User: How can a small helical binder grip a surface where aromatic and aliphatic side chains lie among amides and charges, all competing with water? The target is ferritin from Bacteroidota.

Target sequence: MRIFTQPKKRKAMLSKNMESALNAQIRIEAESSQVYLAMASFAETQGFEGVSLFMYMHSDEERQHMLKFVKYINERGGHATISELSKPPLEYGSIKEMFQNLFDHEVKVSKSINDLVHISLQEQDYATHNFLQWYVAEQIEEEALARTILDKINLIGDDKGGLYLFDRDVQAITVQPSTASPAQ

Starting minibinder: GVEEVMIILVEVYSMLYDLGDAELKKAMGGYAKLFNDLYDGEGDEEDFEELIKKIEKYLEYAIKKYGEDSEISKALRKLLELVKEEYEEFLNQ

Backbone model:
């Protein structure tokens, strides 16, 4: 509902520096989605249906993270740009190597998010700082999940029976909702 | 004013990060749009009421987990107070 008498305060617009940094993050989130999709495809060829399903779901989640940035940039008067993406690797080695890659990737994404938070504070861009806090919390959860999975894989070692059970267990993770957070 | 709301919110997020409370941090981050709408001078009476209700839940959680006199509980109480003041100003326009 729009009232004819406008509030005196106008929505703060993004600085060019903040807009550029947020646009770089769109690419990072999009590449995350692509890498997880590539991991899903590879796991399927290796007979790990549960790992494949887990990676498909994570690919979709990373796409939603990318779209949230796109919408935010446009909402704040910027222009969200869609750029080229790097080709992901074709092969990911063992299941342990794949999840190590996933963890290392999530750590790098966390660093890029923290860099955005730093810029927002330097510029007193409180709206963007607030927007980013959802991602800060999400990355904490993503790193913790990846670490938990790696710990389980390390306990299993090369045991084929353990890998079979792991494949089933990781599938159960993908069927649980991560959060029921209201839309923003 | 609304700028004070956002400044205290920065402090709250910093405290939650230092405490390692990812669950509360994520919950509050889910309401980022409501805080930003308030900052932008947008939103209606229902938005204010929803935000106040959620901050009250965050405060209740923090008191239970960290104690009433903890710095995080004090900050959330101040956040709640500031948002209620903005709501009063909204209602009196």
């Amino acid at each position: 509902m729009r009232i004819f008498t406008q509030p005196k305060k106008r929505k703060a617009m993004l600085s060019k520096n903040m807009e550029s940094a947020l646009n770089a993050q769109i690419r990072i989130e999009a590449e995350s989605s692509q890498v997880y999709l590539a991991m899903a495809s590879f796991a399927e060829t290796q007979g790990f249906e549960g790992v494949s399903l887990f990676m498909y779901m994570h690919s979709d989640e990373e796409r939603q993270h990318m779209l949230k940035f796109v919408k935010y940039i446009n909402e704040r008067g910027g222009h969200a740009t869609i750029s080229e993406l790097s080709k992901p690797p074709l092969e990911y080695g063992s299941i342990k190597e794949m999840f190590q890659n996933l963890f290392d990737h999530e750590v790098k994404v966390s660093k890029s998010i923290n860099d955005l938070v730093h810029i927002s504070l330097q510029e007193q861009d409180y709206a963007t700082h607030n927007f980013l806090q959802w991602y800060v919390a999400e990355q904490i959860e993503e790193e913790a999940l990846a670490r938990t999975i790696l710990d389980k894989i390390n306990l299993i070692g090369d045991d084929k029976g353990g890998l079979y059970l792991f494949d089933r267990d990781v599938q159960a993770i993908t069927v649980q909702p991560s959060t029921a957070s209201p839309a923003q | 004013g609304v700028e004070e709301v956002m400044i205290i919110l920065v402090e709250v997020y910093s405290m939650l990060y230092d405490l390692g409370d990812a669950e509360l941090k994520k919950a509050m981050g889910g309401y980022a749009k409501l805080f930003n709408d308030l900052y932008d001078g947008e939103g209606d009476e229902e938005d204010f009421e929803e935000l106040i209700k959620k901050i009250e839940k965050y405060l209740e959680y923090a008191i239970k987990k960290y104690g009433e006199d903890s710095e995080i509980s004090k900050a959330l109480r101040k956040l709640l107070e500031l948002v209620k003041e903005e709501y009063e100003e909204f209602l009196n326009q």

Reply: It has to cover nonpolar atoms while giving buried polar groups new partners. All structures and binding effects here are computed predictions, with no laboratory measurement behind them. Initially, binder helix 1 lies against target Tyr126 and His129, while helix 2 runs past target Asn130, Ala137 and Glu141. Each variant mutates the incumbent, the best binder so far.

User: What does Asp40 to Glu do in helix 2?

Reply: Predicted affinity falls. Glu keeps Asp's contact with target Lys11 and salt bridge to Arg76, and adds a hydrogen bond to the target's Ala12 backbone. The binder also shifts, so accommodating the longer side chain may cost more than that bond returns.

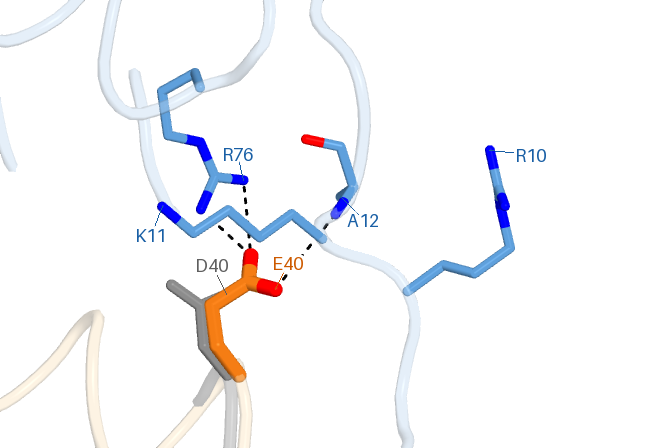
Asp40 to Glu near target Lys11, Ala12 and Arg76, with the old side chain gray, the new one orange and the target's residues blue. Dashes in these pictures mark polar contacts in a single prediction; the text counts only contacts that most of the models share.

User: And Glu3 to Trp, Ala32 to Thr and Glu42 to Asp?

Reply: This variant ranks far lower. The original residues meet target Tyr126, Asn130 and Lys11 respectively, the last through a salt bridge. No reliable binding arrangement emerges afterward, so the loss cannot be traced to one mutation.

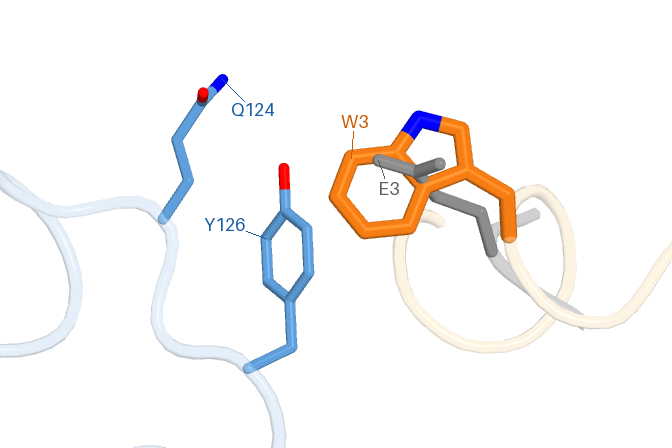
Glu3 to Trp, overlaid on the incumbent's pose beside target Gln124 and Tyr126.

User: What about Val10 to Asn with Gly30 to Tyr?

Reply: Predicted affinity drops sharply, and the binder's placement becomes uncertain. Val10 in helix 1 nestles against target Leu121, Tyr126 and His129, while Gly30 only grazes target Trp134. A polar amide may suit that largely nonpolar patch poorly, though the added ring could also interfere.

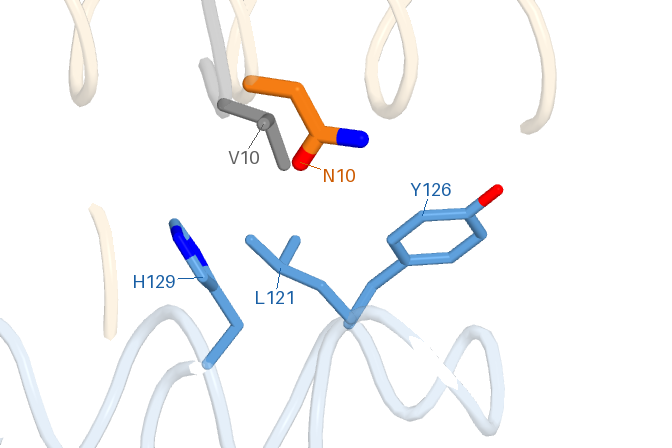
Val10 to Asn, superimposed on the incumbent's pose among target Leu121, Tyr126 and His129.

User: How do Leu9 to Tyr, Tyr39 to Thr and Gly41 to Asn fare?

Reply: They rank much lower, with no dependable pose. In the incumbent, Tyr39's backbone hydrogen-bonds to target Lys9, and the other two scarcely reach the target. Enlarging Leu9 or replacing a flexible loop glycine might strain the binder's own fold.

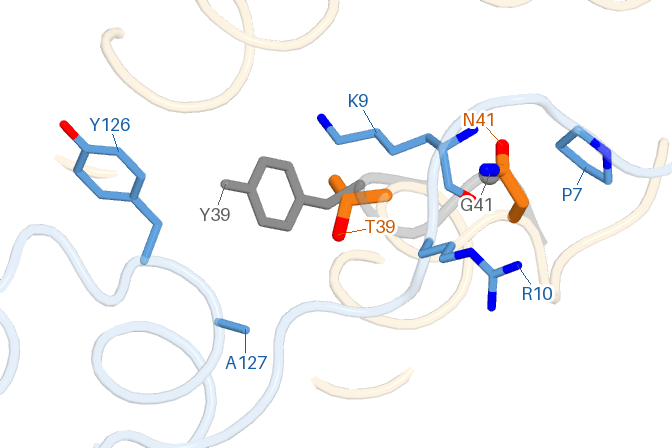
Tyr39 to Thr and Gly41 to Asn, overlaid on the incumbent's pose near target Pro7, Lys9 and Tyr126.

User: And Val2 to Tyr, Lys26 to Ser and Glu42 to Ser?

Reply: Modelled affinity falls steeply. Val2 is peripheral, but Lys26 pairs with target Glu138 and Glu141, and Glu42 with target Lys11. Short, neutral serines cannot replace those salt bridges, a plausible cause, although the new complex is too uncertain to interpret.

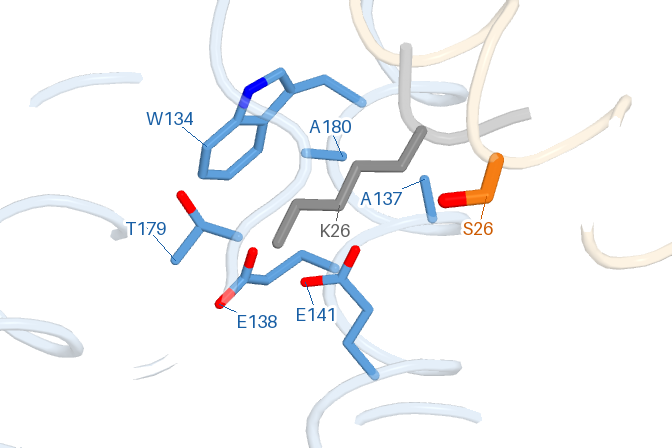
Lys26 to Ser near target Trp134, Ala137, Glu138 and Glu141.

User: What happens with Ala32 to Tyr and Tyr58 to Trp?

Reply: Predicted affinity rises, making this the incumbent. Ala32 touches only target Asn130. Tyr32 keeps the backbone hydrogen bond there, reaches target Tyr72 and Phe131, and hydrogen-bonds to Glu75, suiting a ring with a polar tip. In helix 3, Trp58 finds target Ala183, where Tyr58 had no steady partner. The pose also shifts, bringing binder Leu9 against target Asn130 and binder Glu23 and Tyr61 against target Pro182. Neither mutation can take sole credit.

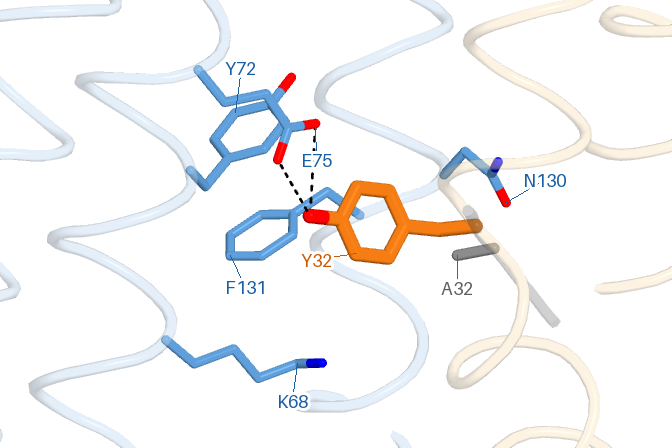
Ala32 to Tyr among target Tyr72, Glu75, Asn130 and Phe131.

User: What about Val10 to Tyr alone?

Reply: It ranks lower. Val touches target Tyr126 and His129, whereas Tyr retains only His129. Together with the Asn variant, this suggests a preference for a compact nonpolar side chain.

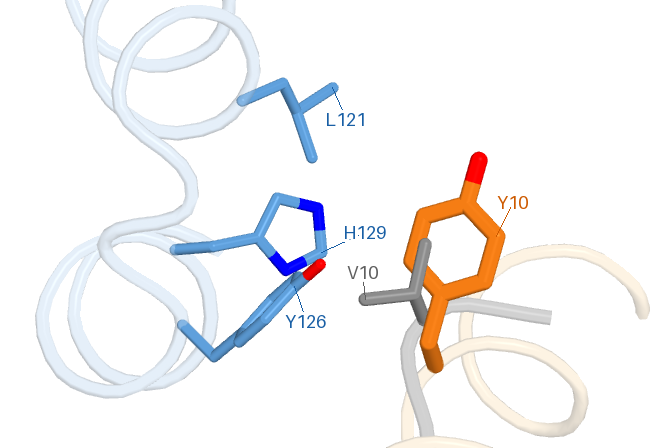
Val10 to Tyr beside target Leu121, Tyr126 and His129.

User: And Glu23 to Asp, Gly29 to Ala and Lys57 to Ile?

Reply: The variant ranks higher, and all three carry forward. Ala29 rests on target Gln133 and Trp134, where glycine made little contact; its methyl may fill a gap and steady helix 2. Asp23 leaves target Pro182 and sits near the like charge of Glu141, while position 57 stays marginal. Ala29 is the likeliest contributor, though it is not isolated.

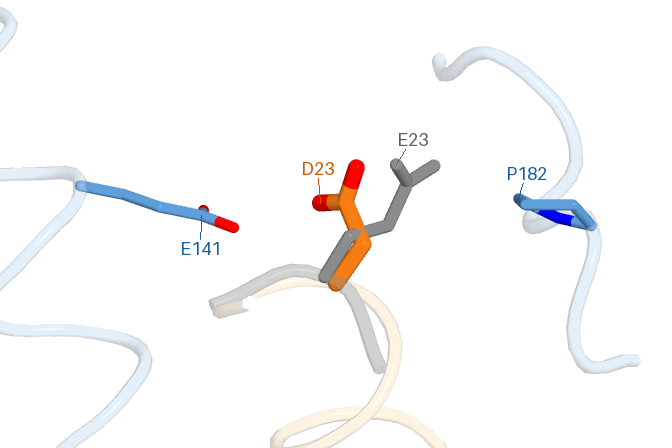
Glu23 to Asp near target Glu141 and Pro182.

User: How about Tyr13 to Leu with Tyr39 to Asp?

Reply: Expected affinity falls a long way, leaving no trustworthy pose. Tyr13 lies along target His129 and Gln133 and hydrogen-bonds to Asn130, and Leu lacks both its reach and its hydroxyl. Tyr39 only skims the target, but a charge there might disturb the binder itself.

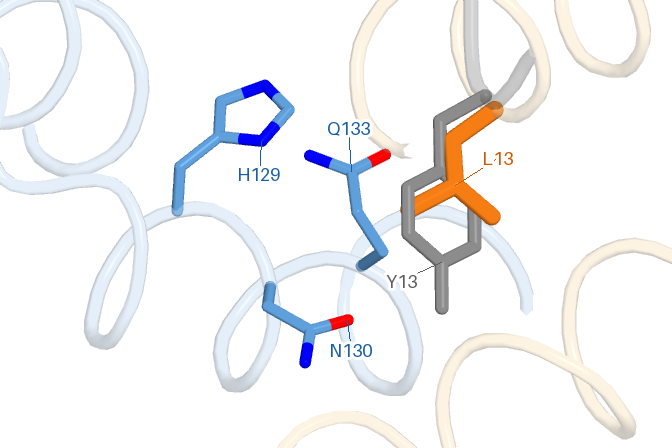
Tyr13 to Leu, placed on the incumbent's pose beside target His129, Asn130 and Gln133.

User: What does Lys25 to Met do?

Reply: It raises predicted affinity and joins the incumbent. Met keeps the contacts with target Val136 and Ala137 while giving up Lys's hydrogen bond to Gln133. An uncharged chain probably covers this nonpolar spot more cheaply, since no ammonium group has to shed water.

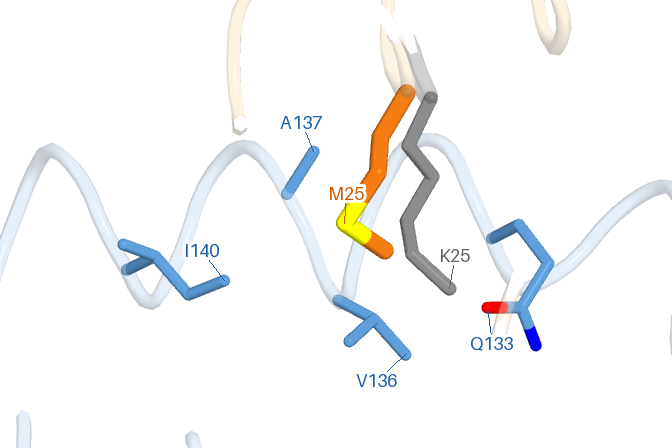
Lys25 to Met among target Gln133, Val136, Ala137 and Ile140.

User: And Tyr32 to Ser with Lys33 to Pro?

Reply: The ranking is about level, so the incumbent stays. Ser32 touches only target Asn130, Pro33 loses Lys's contact with target Glu75, and binder Tyr13 loses its hydrogen bond. The contacts do not explain this tolerance, which cautions against calling Tyr32 essential.

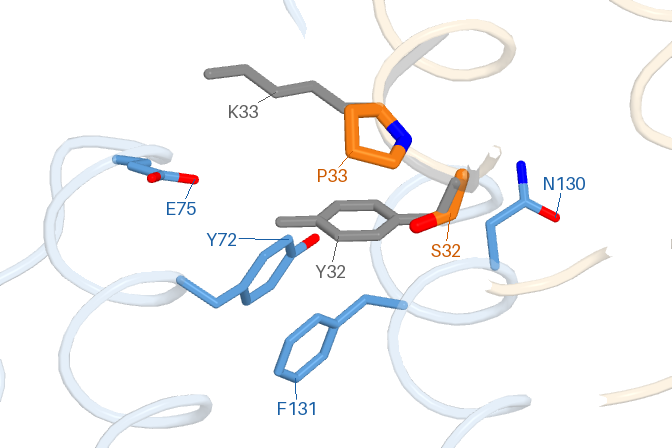
Tyr32 to Ser and Lys33 to Pro near target Tyr72, Glu75, Asn130 and Phe131.

User: What about Leu24 to Gly?

Reply: Predicted affinity plunges, and the binder has no reliable placement. Leu24 makes no lasting target contact, so it probably supports the fold. Glycine removes hydrophobic bulk and tends to loosen helices.

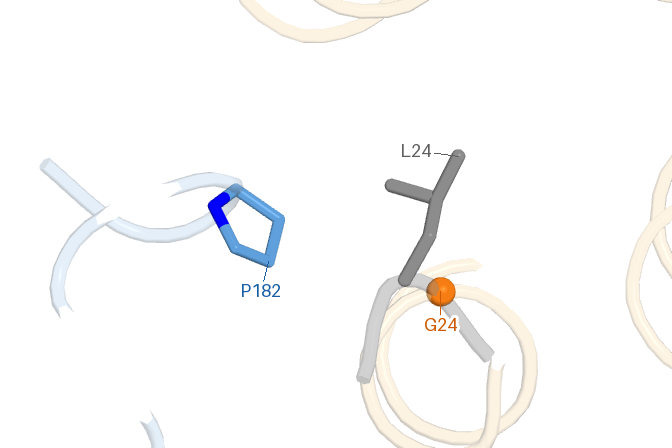
Leu24 to Gly, overlaid on the incumbent's pose near target Pro182.

User: And Asp23 to Gly, Leu24 to Arg and Tyr39 to Lys?

Reply: These rank far lower, with the pose unresolved. Any relief of repulsion between Asp23 and target Glu141 is outweighed. Leu24 and Tyr39 hardly engage the target, so the new charges or the glycine may upset the binder's structure.

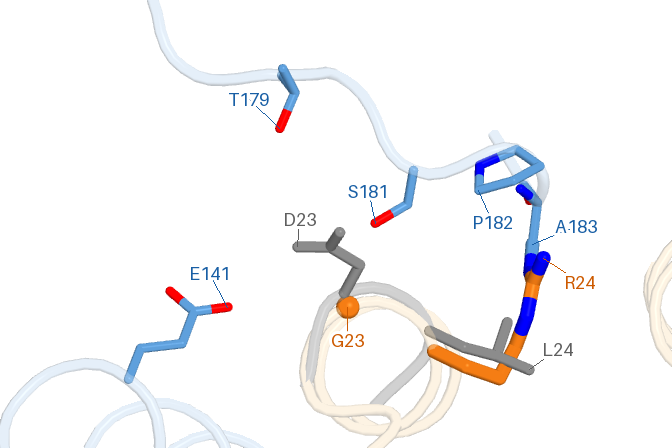
Asp23 to Gly and Leu24 to Arg near target Glu141, Thr179 and Pro182.

User: What follows from Glu3 to Met, Ala29 to Tyr and Tyr32 to Leu?

Reply: A large fall in predicted affinity. Met3 still meets target Tyr126, Tyr29 trades target Gln133 for Phe131, and Leu32 loses target Tyr72, Glu75 and the backbone bond to Asn130. Binder Tyr13 and Asn36 also lose hydrogen bonds. Since the Ser32 variant is tolerated, bulk at position 29 is a reasonable but unproven suspect.

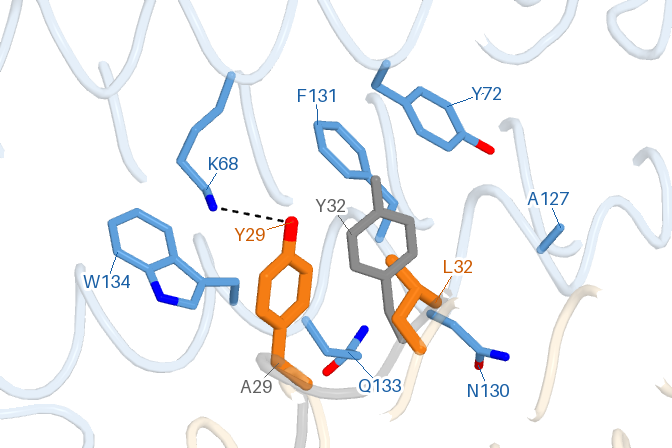
Tyr32 to Leu and Ala29 to Tyr among target Tyr72, Asn130, Phe131 and Trp134.

User: How about Tyr17 to Lys, Leu24 to Val and Leu38 to Tyr?

Reply: Predicted affinity holds roughly steady, and the incumbent remains. Lys17 keeps target Val136 but loses Ile140, Val24 gains target Pro182, and position 38 stays off the interface. Binder Tyr39 gains target Tyr126, while binder Tyr13 and Tyr32 lose hydrogen bonds to target Asn130. These changes may cancel, and Val may preserve nonpolar support that Gly and Arg cannot.

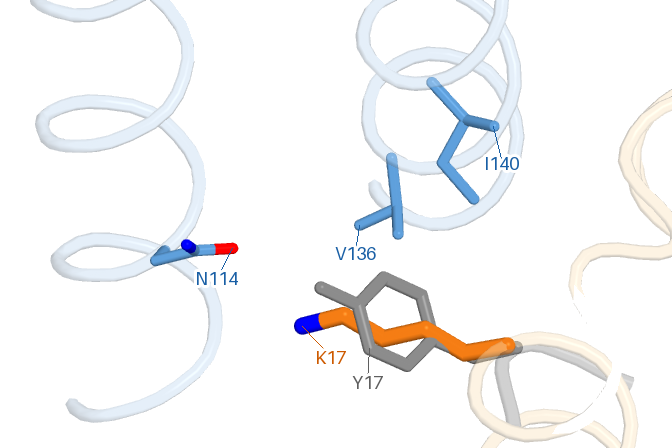
Tyr17 to Lys beside target Asn114, Val136 and Ile140.

User: Which design is best overall, and what does this target want?

Reply: The best combines Glu23 to Asp, Lys25 to Met, Gly29 to Ala, Ala32 to Tyr, Lys57 to Ile and Tyr58 to Trp. It ranks far above the start, with a confidently predicted interface.

Final sequence: GVEEVMIILVEVYSMLYDLGDADLMKAMAGYYKLFNDLYDGEGDEEDFEELIKKIEIWLEYAIKKYGEDSEISKALRKLLELVKEEYEEFLNQ

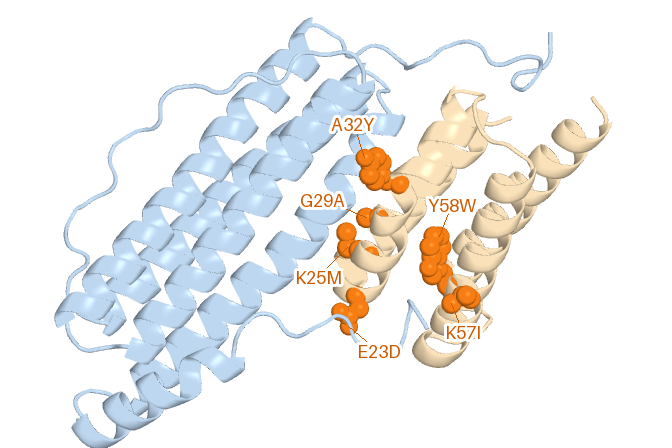
The final complex, with the target pale blue, the binder pale orange and side chains that differ from the start as orange spheres.

On binder helix 1, the predictions favor compact, nonpolar Val10 against the target's Tyr126 patch, and probably aromatic Tyr13 beside target His129. On helix 2, they favor uncharged Met25 over target Val136 and Ala137, the only gain isolated to one mutation. With less certainty, they support small Ala29 against target Trp134 and positive Lys26 facing target Glu138 and Glu141. Binder Tyr32 and Asn36 hydrogen-bond to target Asn130, although Tyr32 appears replaceable, and Asp40 is preferred to Glu beside target Arg76.

They disfavor large or polar residues at binder position 10, and possibly bulk at 29 and lost salt bridges. Every variant replacing Tyr39 ranks far lower, though always with other mutations. Position 24 is best kept hydrophobic, even without a steady target contact.